# Editing an antibody Fv against a DUF357 domain-containing protein

The target is a DUF357 domain-containing protein from Candidatus Aenigmatarchaeota archaeon: MLEEELEQEIDKWTQRIHVKRKTVVVLDQAQEHLLNNIDAYIADSKHFLEKKDMIRSFEALVWAWSWIEILEELGVLMSKTGTHAE

The starting binder is an antibody Fv: VH: QVQLQQSGAELMKPGASVKISCKATGYTNSNYLMEWVKQRPGHGLEWIGEIDVLLGIANYNEKFKGKATFTADTSSNTAYMQLSSLTSEDSAVYYCARTLYHNPDVMDYWGQGTSVTVSS VL: DIKMTQSPSSMYASLGERVTITCKASQDIQGFVSWFQQKPGKSPKTLIYRFNNLLDGVPSRFSGSGSGQDYSLTISSLEYEDMGIYYCLQTYQEPLTFGSGTKLEIK

Here is the predicted structure of the unmutated complex.
Amino acid sequence: MLEEELEQEIDKWTQRIHVKRKTVVVLDQAQEHLLNNIDAYIADSKHFLEKKDMIRSFEALVWAWSWIEILEELGVLMSKTGTHAE
Amino acid sequence: QVQLQQSGAELMKPGASVKISCKATGYTNSNYLMEWVKQRPGHGLEWIGEIDVLLGIANYNEKFKGKATFTADTSSNTAYMQLSSLTSEDSAVYYCARTLYHNPDVMDYWGQGTSVTVSS
Amino acid sequence: DIKMTQSPSSMYASLGERVTITCKASQDIQGFVSWFQQKPGKSPKTLIYRFNNLLDGVPSRFSGSGSGQDYSLTISSLEYEDMGIYYCLQTYQEPLTFGSGTKLEIK
Repeated sequence: MLEEELEQEIDKWTQRIHVKRKTVVVLDQAQEHLLNNIDAYIADSKHFLEKKDMIRSFEALVWAWSWIEILEELGVLMSKTGTHAE
Repeated sequence: QVQLQQSGAELMKPGASVKISCKATGYTNSNYLMEWVKQRPGHGLEWIGEIDVLLGIANYNEKFKGKATFTADTSSNTAYMQLSSLTSEDSAVYYCARTLYHNPDVMDYWGQGTSVTVSS
Repeated sequence: DIKMTQSPSSMYASLGERVTITCKASQDIQGFVSWFQQKPGKSPKTLIYRFNNLLDGVPSRFSGSGSGQDYSLTISSLEYEDMGIYYCLQTYQEPLTFGSGTKLEIK
């Protein structure tokens, strides 16, 4: 069922975002506020999941993930487990 | 002002289980990790693990897998640690400490500690 | 697991002295070190995170330094209230691991 598949994807990406979010830090402490929207999207995903709005729950995780990767690629964030991400 | 309030001291018999609570008050952000730390004389401080209180995802130090179990209740802003199959090795002071997503790697507020004593 | 070798294990110092406590990690931890103070009968208190950032409310006589595997906590001028046990913690890699502690006493 499509709904069951989407629930499974949400669970998978929730685990992935949890690990990813823990491993990234801002390179410049003055830029910590740039994480606010990422953390808000993670919270929105939980909120929508509790309301059984699976589409918006999944969308919020994709946004959070995408922003983490974009900011990491731009050198705003670094990964603690990413060697040579200096 | 943020405060972490832990449950009171416990005197337990071997083989029992105990559940320690850690309630955060004065807090406006729900996105944090609750860290759990063990302190015994002669053994220093040991990281037991952590729980993401928003997502309910726990990570354990391998040494404490099967010993410790973390849960969180977001409605009461309370995290819990259960210790199972208690032995004298589990007699210690246990601390909770908060790590914010915004400032990872900072245990910025600590609970007052919960003393667990396992008698013979 | 990353081992944190903290030294000295204990020390005596006089009021107004400069005190330095060191931690050596078993591998490069890229500055992911925190420092804690624990006074007798109290919970730990975080002083420094990410090797050199003081938490708000921590006196400016405390400072952190280091790179790679080698990190230090310095008290520029020791005060009576600085007595206690000091711990380092690496936050680079799970499991998080503490140093064994340094007991600081005033003579």

Binder residues carry the prefix H: (heavy chain) or L: (light chain), and target residues carry none. Numbering is sequential along each chain and follows no antibody scheme. All structures and outcomes are computed, and none has been tested in the laboratory.

The site is mostly helical. CDR-H2 lies across Thr14, Gln15, His18, Ile42, Ala43 and Lys46, while CDR-H3 reaches Arg21, Glu32 and Asp39. Lys22 forms salt bridges with H:Glu50 and L:Glu94. The light chain also covers Val25, on a strand, and Lys80, in a loop. Each variant is made from the baseline, the best design so far, and compared with it.

## Threonine in place of H:His102, valine in place of L:Phe32, glutamine in place of L:Tyr92

This variant is inferior by the score and is not kept. In the baseline, L:Phe32 rests against Val25 and Lys80, and L:Tyr92 packs against Lys80 and hydrogen-bonds to its backbone. H:His102 only grazes the target. The variant has no reliable placement, but removing both rings plausibly uncovers the hydrocarbon stem of Lys80.

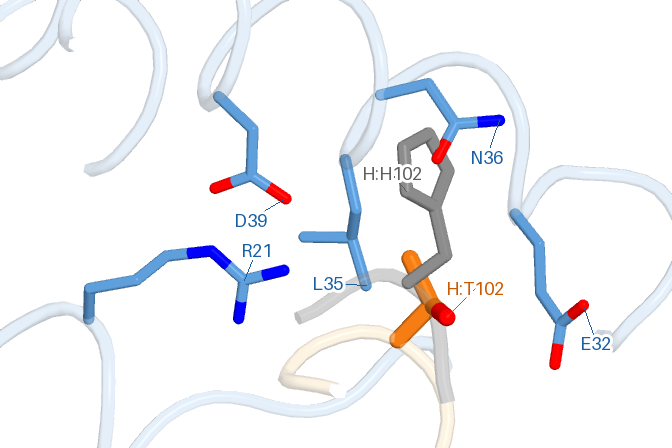
Threonine (orange) in place of H:His102 (gray), with target residues Arg21, Glu32, Leu35, Asn36 and Asp39 in blue. Throughout, dashed lines are the polar contacts of just the one model drawn; the description keeps to bonds found in a majority of the models.

## Valine in place of H:Leu33, aspartate in place of H:Glu50, asparagine in place of H:Asp105

Computed binding goes down sharply, and the baseline stands. H:Glu50 and H:Asp105 form salt bridges with Lys22 and Lys80, respectively, while H:Leu33 hardly reaches His18 and Lys22. Aspartate shortens one acid and asparagine neutralizes the other. Either could weaken charge pairing, although the new contacts are uncertain.

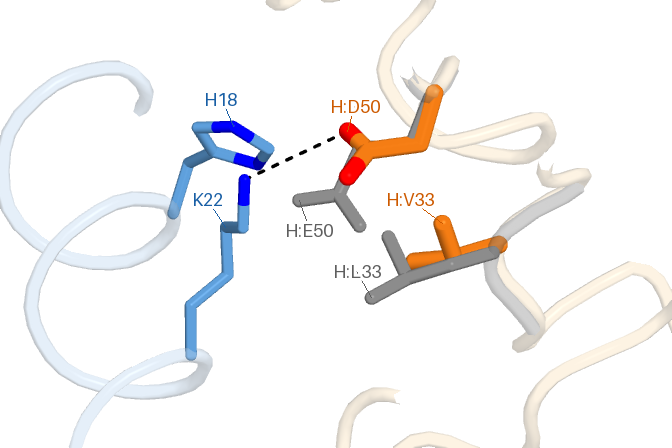
Aspartate in place of H:Glu50 and valine in place of H:Leu33, beside His18 and Lys22.

## Threonine in place of H:Ile57, arginine in place of L:Tyr49, isoleucine in place of L:Thr91

These edits are predicted to be highly damaging and are dropped. H:Ile57 lies against Thr14, Gln15 and His18, the framework residue L:Tyr49 brushes Gln29, and the backbone of L:Thr91 hydrogen-bonds to Lys80. Without a dependable structure of the variant, these contacts do not identify the cause.

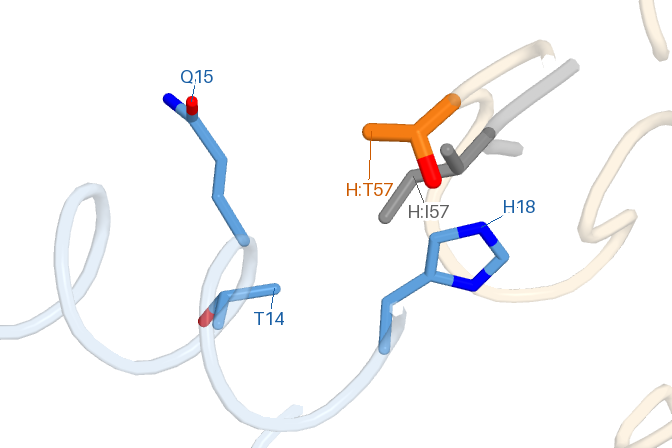
Threonine in place of H:Ile57, with Thr14, Gln15 and His18.

## Tryptophan in place of H:Glu50, phenylalanine in place of H:Leu54, tryptophan in place of H:Tyr101

The combination is predicted to destabilize the complex greatly and is discarded. It removes an acid that pairs with Lys22. It also enlarges H:Leu54, which fits against Ile42, Ala43 and Lys46, and H:Tyr101, which lies on Arg21 and Asp39. Crowding and lost charge are both possible causes, but the new arrangement is unresolved.

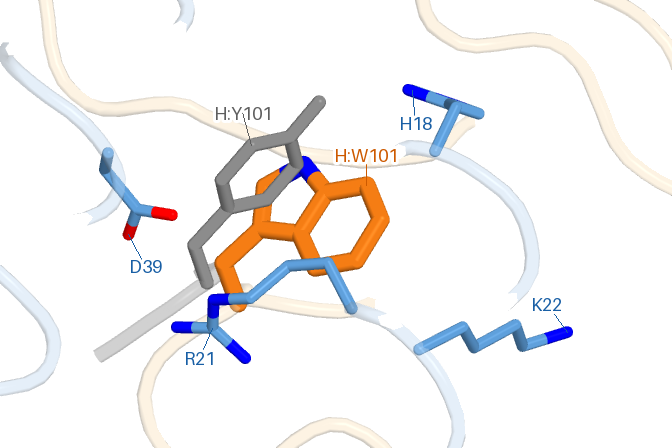
Tryptophan in place of H:Tyr101, with His18, Arg21, Lys22 and Asp39.

## Proline in place of H:Glu50, tyrosine in place of H:Leu55, glutamine in place of L:Tyr92

By the score this variant is far inferior, so the baseline holds. No trustworthy complex emerges. Proline cannot replace the salt bridge to Lys22 and may distort the backbone. Tyrosine may fit poorly where H:Leu55 meets Thr14, His18 and Ile42, and glutamine lacks the ring that lies against Lys80.

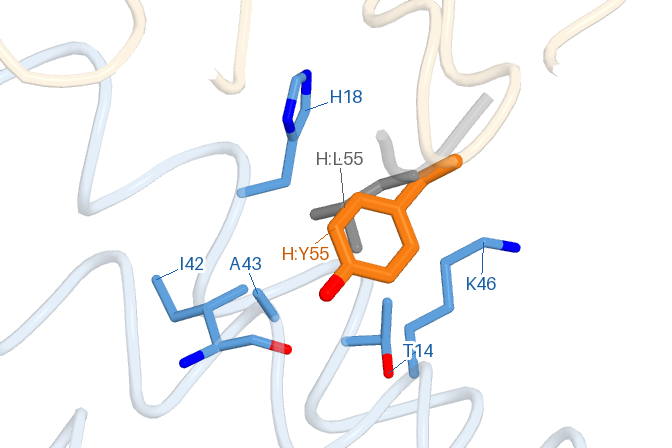
Tyrosine in place of H:Leu55, with Thr14, His18, Ile42, Ala43 and Lys46.

## Histidine in place of H:Tyr101, threonine in place of L:Phe32, lysine in place of L:Arg50

These edits are predicted to impair binding severely and are not retained. L:Phe32 and L:Arg50 both cover Val25, and the arginine hydrogen-bonds to the Val26 backbone. H:Tyr101 covers Arg21 and Asp39. Every replacement is smaller, which suggests lost packing, though the variant cannot be positioned with confidence.

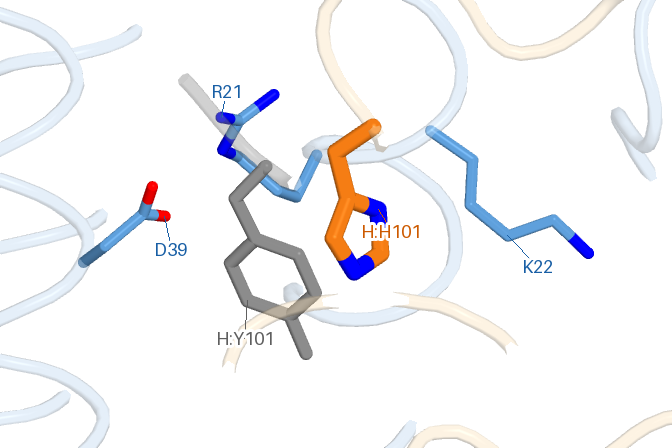
Histidine in place of H:Tyr101, near Arg21, Lys22 and Asp39.

## Serine in place of H:Asn31, threonine in place of H:Tyr101, isoleucine in place of H:Asn103

Computed binding goes down, and the starting design remains the baseline. H:Ser31 loses the asparagine's hydrogen bond to the Asp39 backbone, and H:Ile103 only skims Glu32, where asparagine packs. H:Thr101 keeps the backbone hydrogen bond to Arg21 and gains a bond to Asp39, but gives up the ring's packing against both. The new polar contact apparently does not repay these losses.

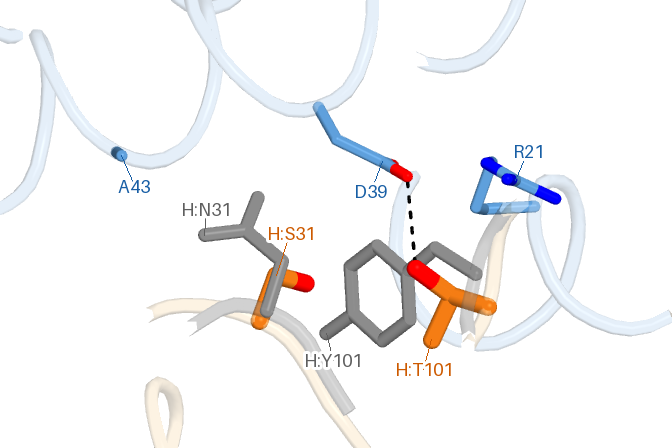
Threonine in place of H:Tyr101 and serine in place of H:Asn31, with Arg21, Asp39 and Ala43.

## Tyrosine in place of H:Leu33, glutamine in place of H:Asn59, isoleucine in place of H:His102

This variant is predicted to improve binding greatly and becomes the baseline. H:Tyr33 packs against Lys22, which leucine scarcely reaches. H:Ile102 turns the histidine's glancing contacts into packing against Glu32 and Leu35, and neighboring H:Tyr101 now meets Ile42. H:Gln59 loses the asparagine's hydrogen bond to His18. Closer nonpolar contact with the helices probably outweighs that loss, although no edit can be credited alone.

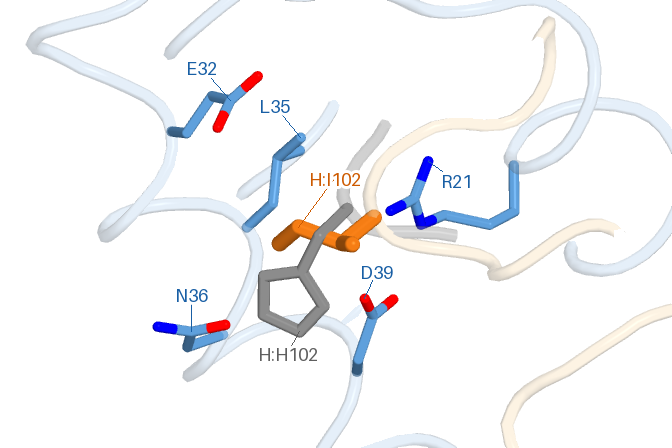
Isoleucine in place of H:His102, with Arg21, Glu32, Leu35, Asn36 and Asp39.

## Valine in place of H:Asn31, glutamate in place of H:Leu54, tryptophan in place of L:Phe32

The edits are predicted to be very damaging and are set aside. The variant's placement is uncertain, so any explanation is tentative. Valine's side chain cannot hydrogen-bond to the Asp39 backbone, glutamate brings charge to the nonpolar Ile42 and Ala43, and tryptophan may be too large for the space beside Val25 and Lys80.

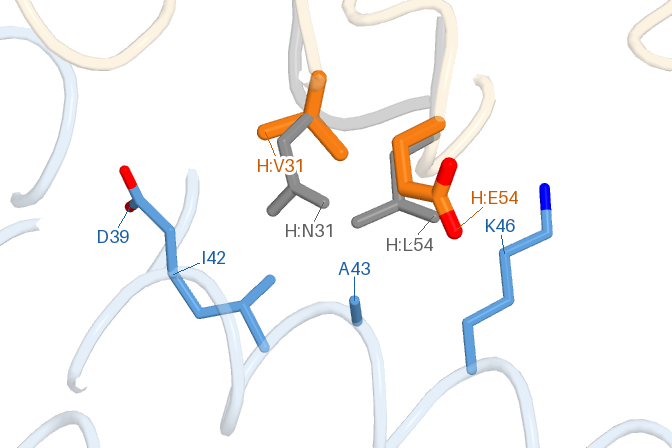
Glutamate in place of H:Leu54 and valine in place of H:Asn31, with Asp39, Ile42, Ala43 and Lys46.

## Tyrosine in place of H:Leu55, valine in place of L:Phe32

Computed binding goes down steeply with this pair, leaving the baseline unchanged. Tyrosine may crowd the leucine's seat among Thr14, His18 and Ile42, while valine may be too short to cover Val25 and Lys80. There is no credible bound structure to distinguish these possibilities.

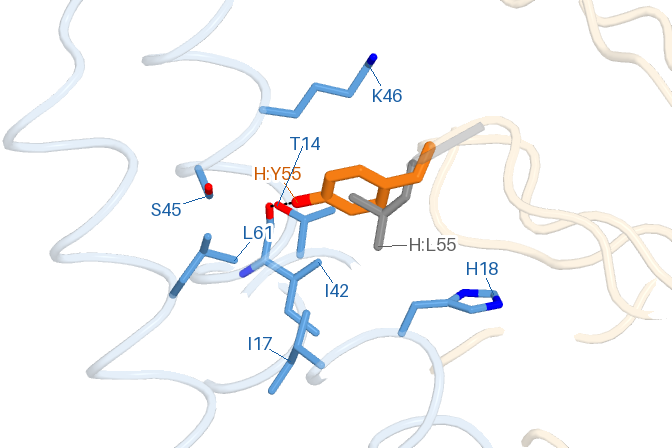
Tyrosine in place of H:Leu55, with target residues including Thr14, Ile17, His18 and Ile42.

## Tyrosine in place of H:Asp52, aspartate in place of H:Leu54, phenylalanine in place of L:Thr91

The variant is far inferior by the score and is rejected. H:Asp52 packs against and hydrogen-bonds to His18, and L:Thr91 holds Lys80 through its backbone. Large rings could disrupt both close approaches, and aspartate is a poor chemical match for Ile42 and Ala43. The new contacts cannot be assigned reliably.

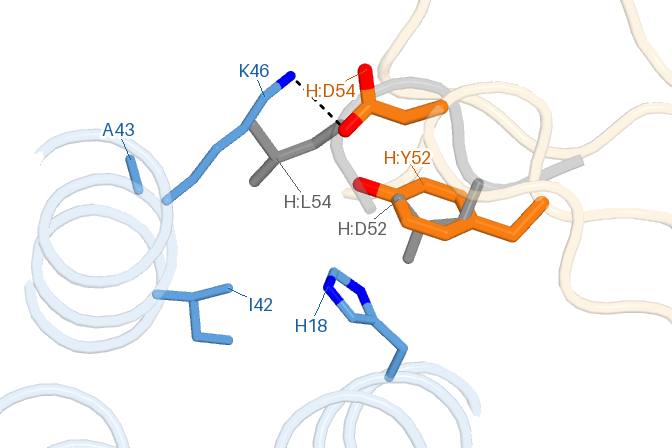
Aspartate in place of H:Leu54 and tyrosine in place of H:Asp52, with His18, Ile42, Ala43 and Lys46.

## Threonine in place of both H:Val53 and H:Ile57

The pair is predicted to stabilize the complex and is carried forward. H:Thr57 preserves the packing against Thr14, Gln15 and His18 and adds side-chain and backbone hydrogen bonds to His18. Position H:53 has no lasting target contact before or after.

Nearby contacts also shift. His18 gains packing from H:Tyr33 and a hydrogen bond from H:Glu50, but loses its bond to H:Asp52 and its packing with H:Leu55. H:Gln59 reaches Val19, and H:Asn31 releases the Asp39 backbone. Threonine, branched like isoleucine but bearing a hydroxyl, seems to suit this partly polar patch. The earlier loss with H:Thr57 may therefore reflect the accompanying light-chain edits or the different baseline.

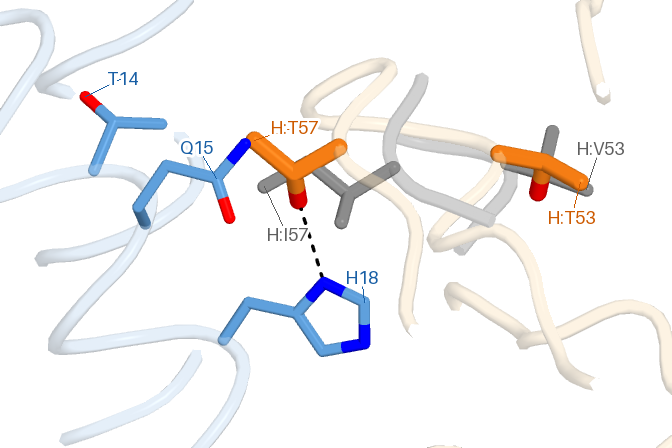
Threonine in place of H:Ile57 and H:Val53, with Thr14, Gln15 and His18.

## Leucine in place of both H:Val106 and L:Tyr92

These edits are predicted to be tolerated, with essentially no change, and the baseline stays. Neither residue at H:106 engages the target steadily. L:Leu92 loses the hydrogen bond to the Lys80 backbone but still packs against that residue, which suggests that the bond is dispensable.

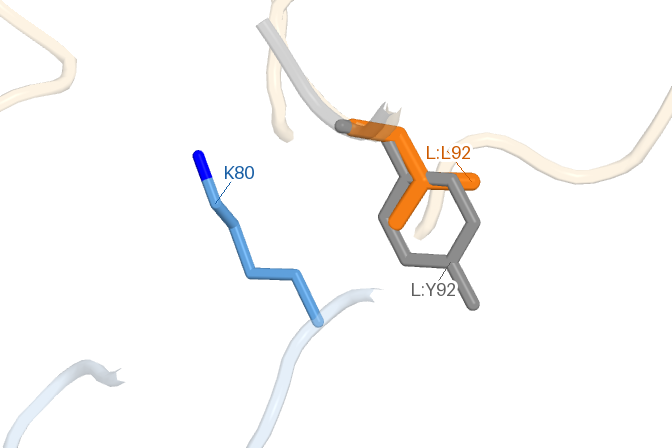
Leucine in place of L:Tyr92, beside Lys80.

## Valine in place of H:Ile102, tyrosine in place of L:Phe32, leucine in place of L:Tyr92

This set is predicted to impair binding and is not adopted. The shorter H:Val102 loses the packing against Glu32 and Leu35, although H:Tyr101 gains contact with Arg21. L:Tyr32 retains Lys80 but loses the phenylalanine's contacts with Val25 and Met78. L:Leu92 behaves as it does in the preceding, tolerated variant, so the other two edits are the likelier causes.

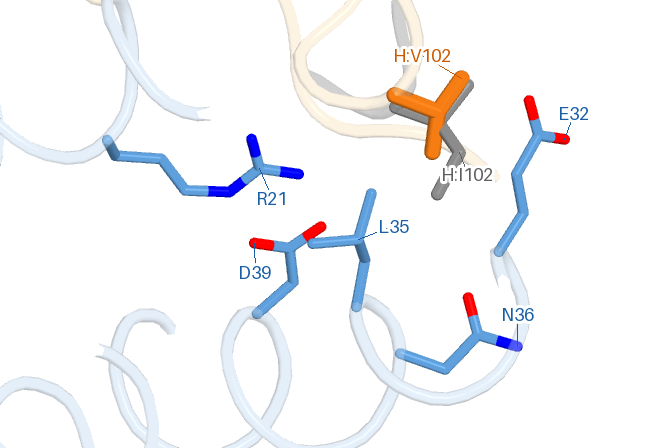
Valine in place of H:Ile102, with Arg21, Glu32, Leu35, Asn36 and Asp39.

## Leucine in place of H:Tyr33, phenylalanine in place of H:Leu54

Together these are predicted to destabilize the complex strongly, and neither is kept. Restoring leucine removes the ring that lies against His18 and Lys22, and phenylalanine may overfill the space by Ile42, Ala43 and Lys46. The modelled complex is too uncertain to confirm either reading.

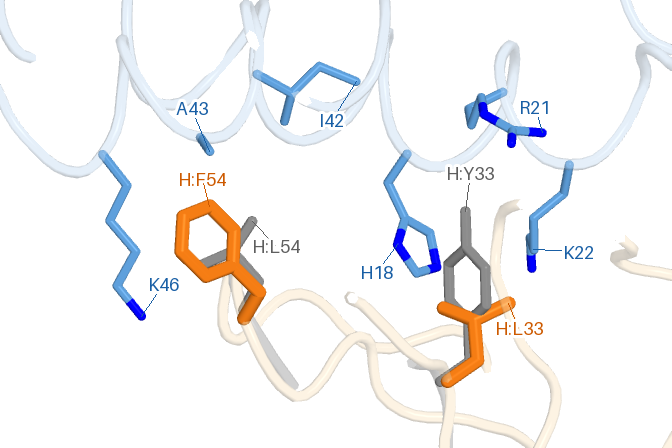
Phenylalanine in place of H:Leu54 and leucine in place of H:Tyr33, with His18, Arg21, Lys22, Ile42, Ala43 and Lys46.

## Aspartate in place of H:Asn29, leucine in place of L:Tyr92, tyrosine in place of L:Leu96

This variant is superior by the score, and all three edits enter the baseline. L:Tyr96 hydrogen-bonds to Lys22, whereas leucine makes no stable target contact. L:Leu92 gives up the bond to the Lys80 backbone but packs against both Lys80 and Thr81. Position H:29 remains without steady contact. Since L:Leu92 appears roughly neutral earlier, the new bond to Lys22 is a plausible source of the gain, though it is not tested alone.

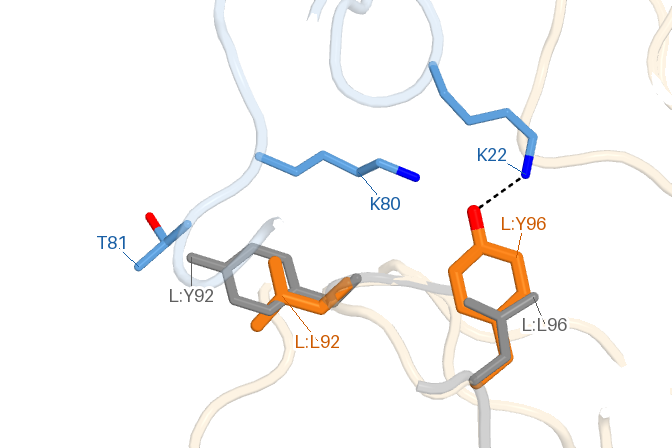
Leucine in place of L:Tyr92 and tyrosine in place of L:Leu96, with Lys22, Lys80 and Thr81.

## Histidine in place of H:Tyr33, isoleucine in place of H:Leu55, asparagine in place of H:Ile102

Computed binding goes far down, and the baseline is retained. H:His33 only brushes His18 and Lys22, and H:Ile55 meets His18 instead of Thr14 and Ile42. H:Tyr101 leaves Ile42, and the hydrogen bonds from H:Gln59 to Gln15 and from L:Tyr96 to Lys22 disappear. H:Asn102 keeps Leu35 and adds hydrogen bonds to Arg21 and Asn36, while H:Asp105 regains a salt bridge with Lys80. These polar gains seem unable to offset the looser fit elsewhere.

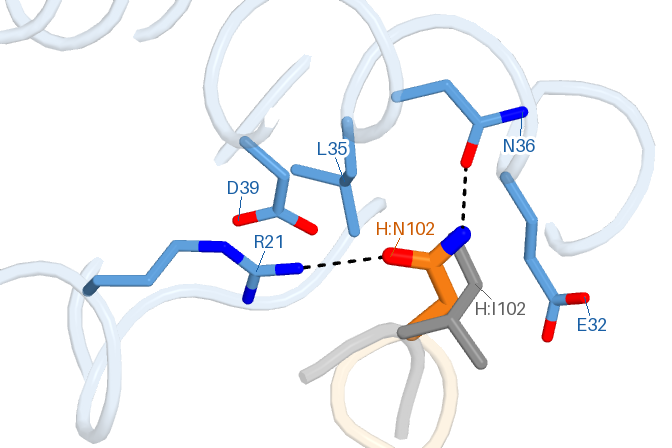
Asparagine in place of H:Ile102, with Arg21, Glu32, Leu35, Asn36 and Asp39.

## Isoleucine in place of H:Thr57, glutamate in place of L:Leu92, leucine in place of L:Tyr96

The edits are predicted to impair binding heavily and are discarded. H:Ile57 keeps its packing but loses the hydrogen bonds to His18, L:Leu96 loses the bond to Lys22, and L:Glu92 makes only faint contact with Lys80 and Thr81. H:Glu50 also releases His18, and H:Gln59 leaves Gln15 and Val19. Some starting contacts return (H:Asp52 with His18, H:Asp105 with Lys80, L:Arg50 with Val26), but they apparently do not compensate.

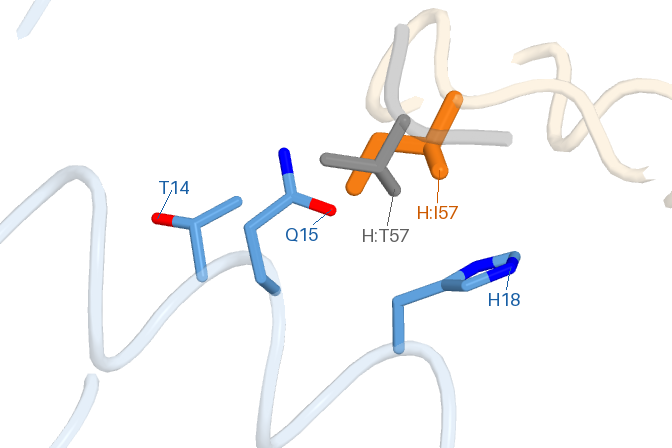
Isoleucine in place of H:Thr57, with Thr14, Gln15 and His18.

## The edits carried forward

The best design has tyrosine in place of H:Leu33, glutamine in place of H:Asn59, isoleucine in place of H:His102, threonine in place of H:Val53 and H:Ile57, aspartate in place of H:Asn29, leucine in place of L:Tyr92 and tyrosine in place of L:Leu96. It is far superior to the start by the score, and its interface is predicted with confidence.

Its sequence is: VH: QVQLQQSGAELMKPGASVKISCKATGYTDSNYYMEWVKQRPGHGLEWIGEIDTLLGTAQYNEKFKGKATFTADTSSNTAYMQLSSLTSEDSAVYYCARTLYINPDVMDYWGQGTSVTVSS VL: DIKMTQSPSSMYASLGERVTITCKASQDIQGFVSWFQQKPGKSPKTLIYRFNNLLDGVPSRFSGSGSGQDYSLTISSLEYEDMGIYYCLQTLQEPYTFGSGTKLEIK

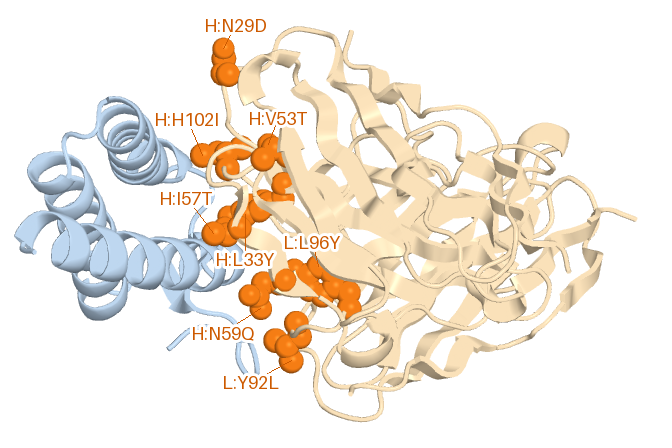
The final complex, with the target pale blue, the binder pale orange and the side chains that differ from the start as orange spheres.

## What this target wants from a binder

The predictions favor enclosing His18 and Lys22 with both packing and polar partners. Lys22 takes acids at H:35, H:50 and L:94 and a tyrosine hydroxyl at L:96. His18 takes hydrogen bonds from H:Glu50 and a small hydroxyl-bearing residue at H:57. A tyrosine at H:33 spans both target residues.

Around this center, the predictions favor closely fitted, largely nonpolar side chains. Leucines at H:54 and H:55 cover the surface around Ile42, tyrosine at H:101 lies against Asp39 and Ile42, and isoleucine at H:102 meets Leu35. Phenylalanine at L:32 covers Val25 and Lys80, with leucine or tyrosine at L:92 also against Lys80.

The predictions disfavor variants that replace H:Glu50 or L:Phe32, put acids at H:54 or rings at H:54 or H:55, or trade packing for extra hydrogen bonds from CDR-H3. Because every variant combines edits, these preferences for individual positions remain inferences.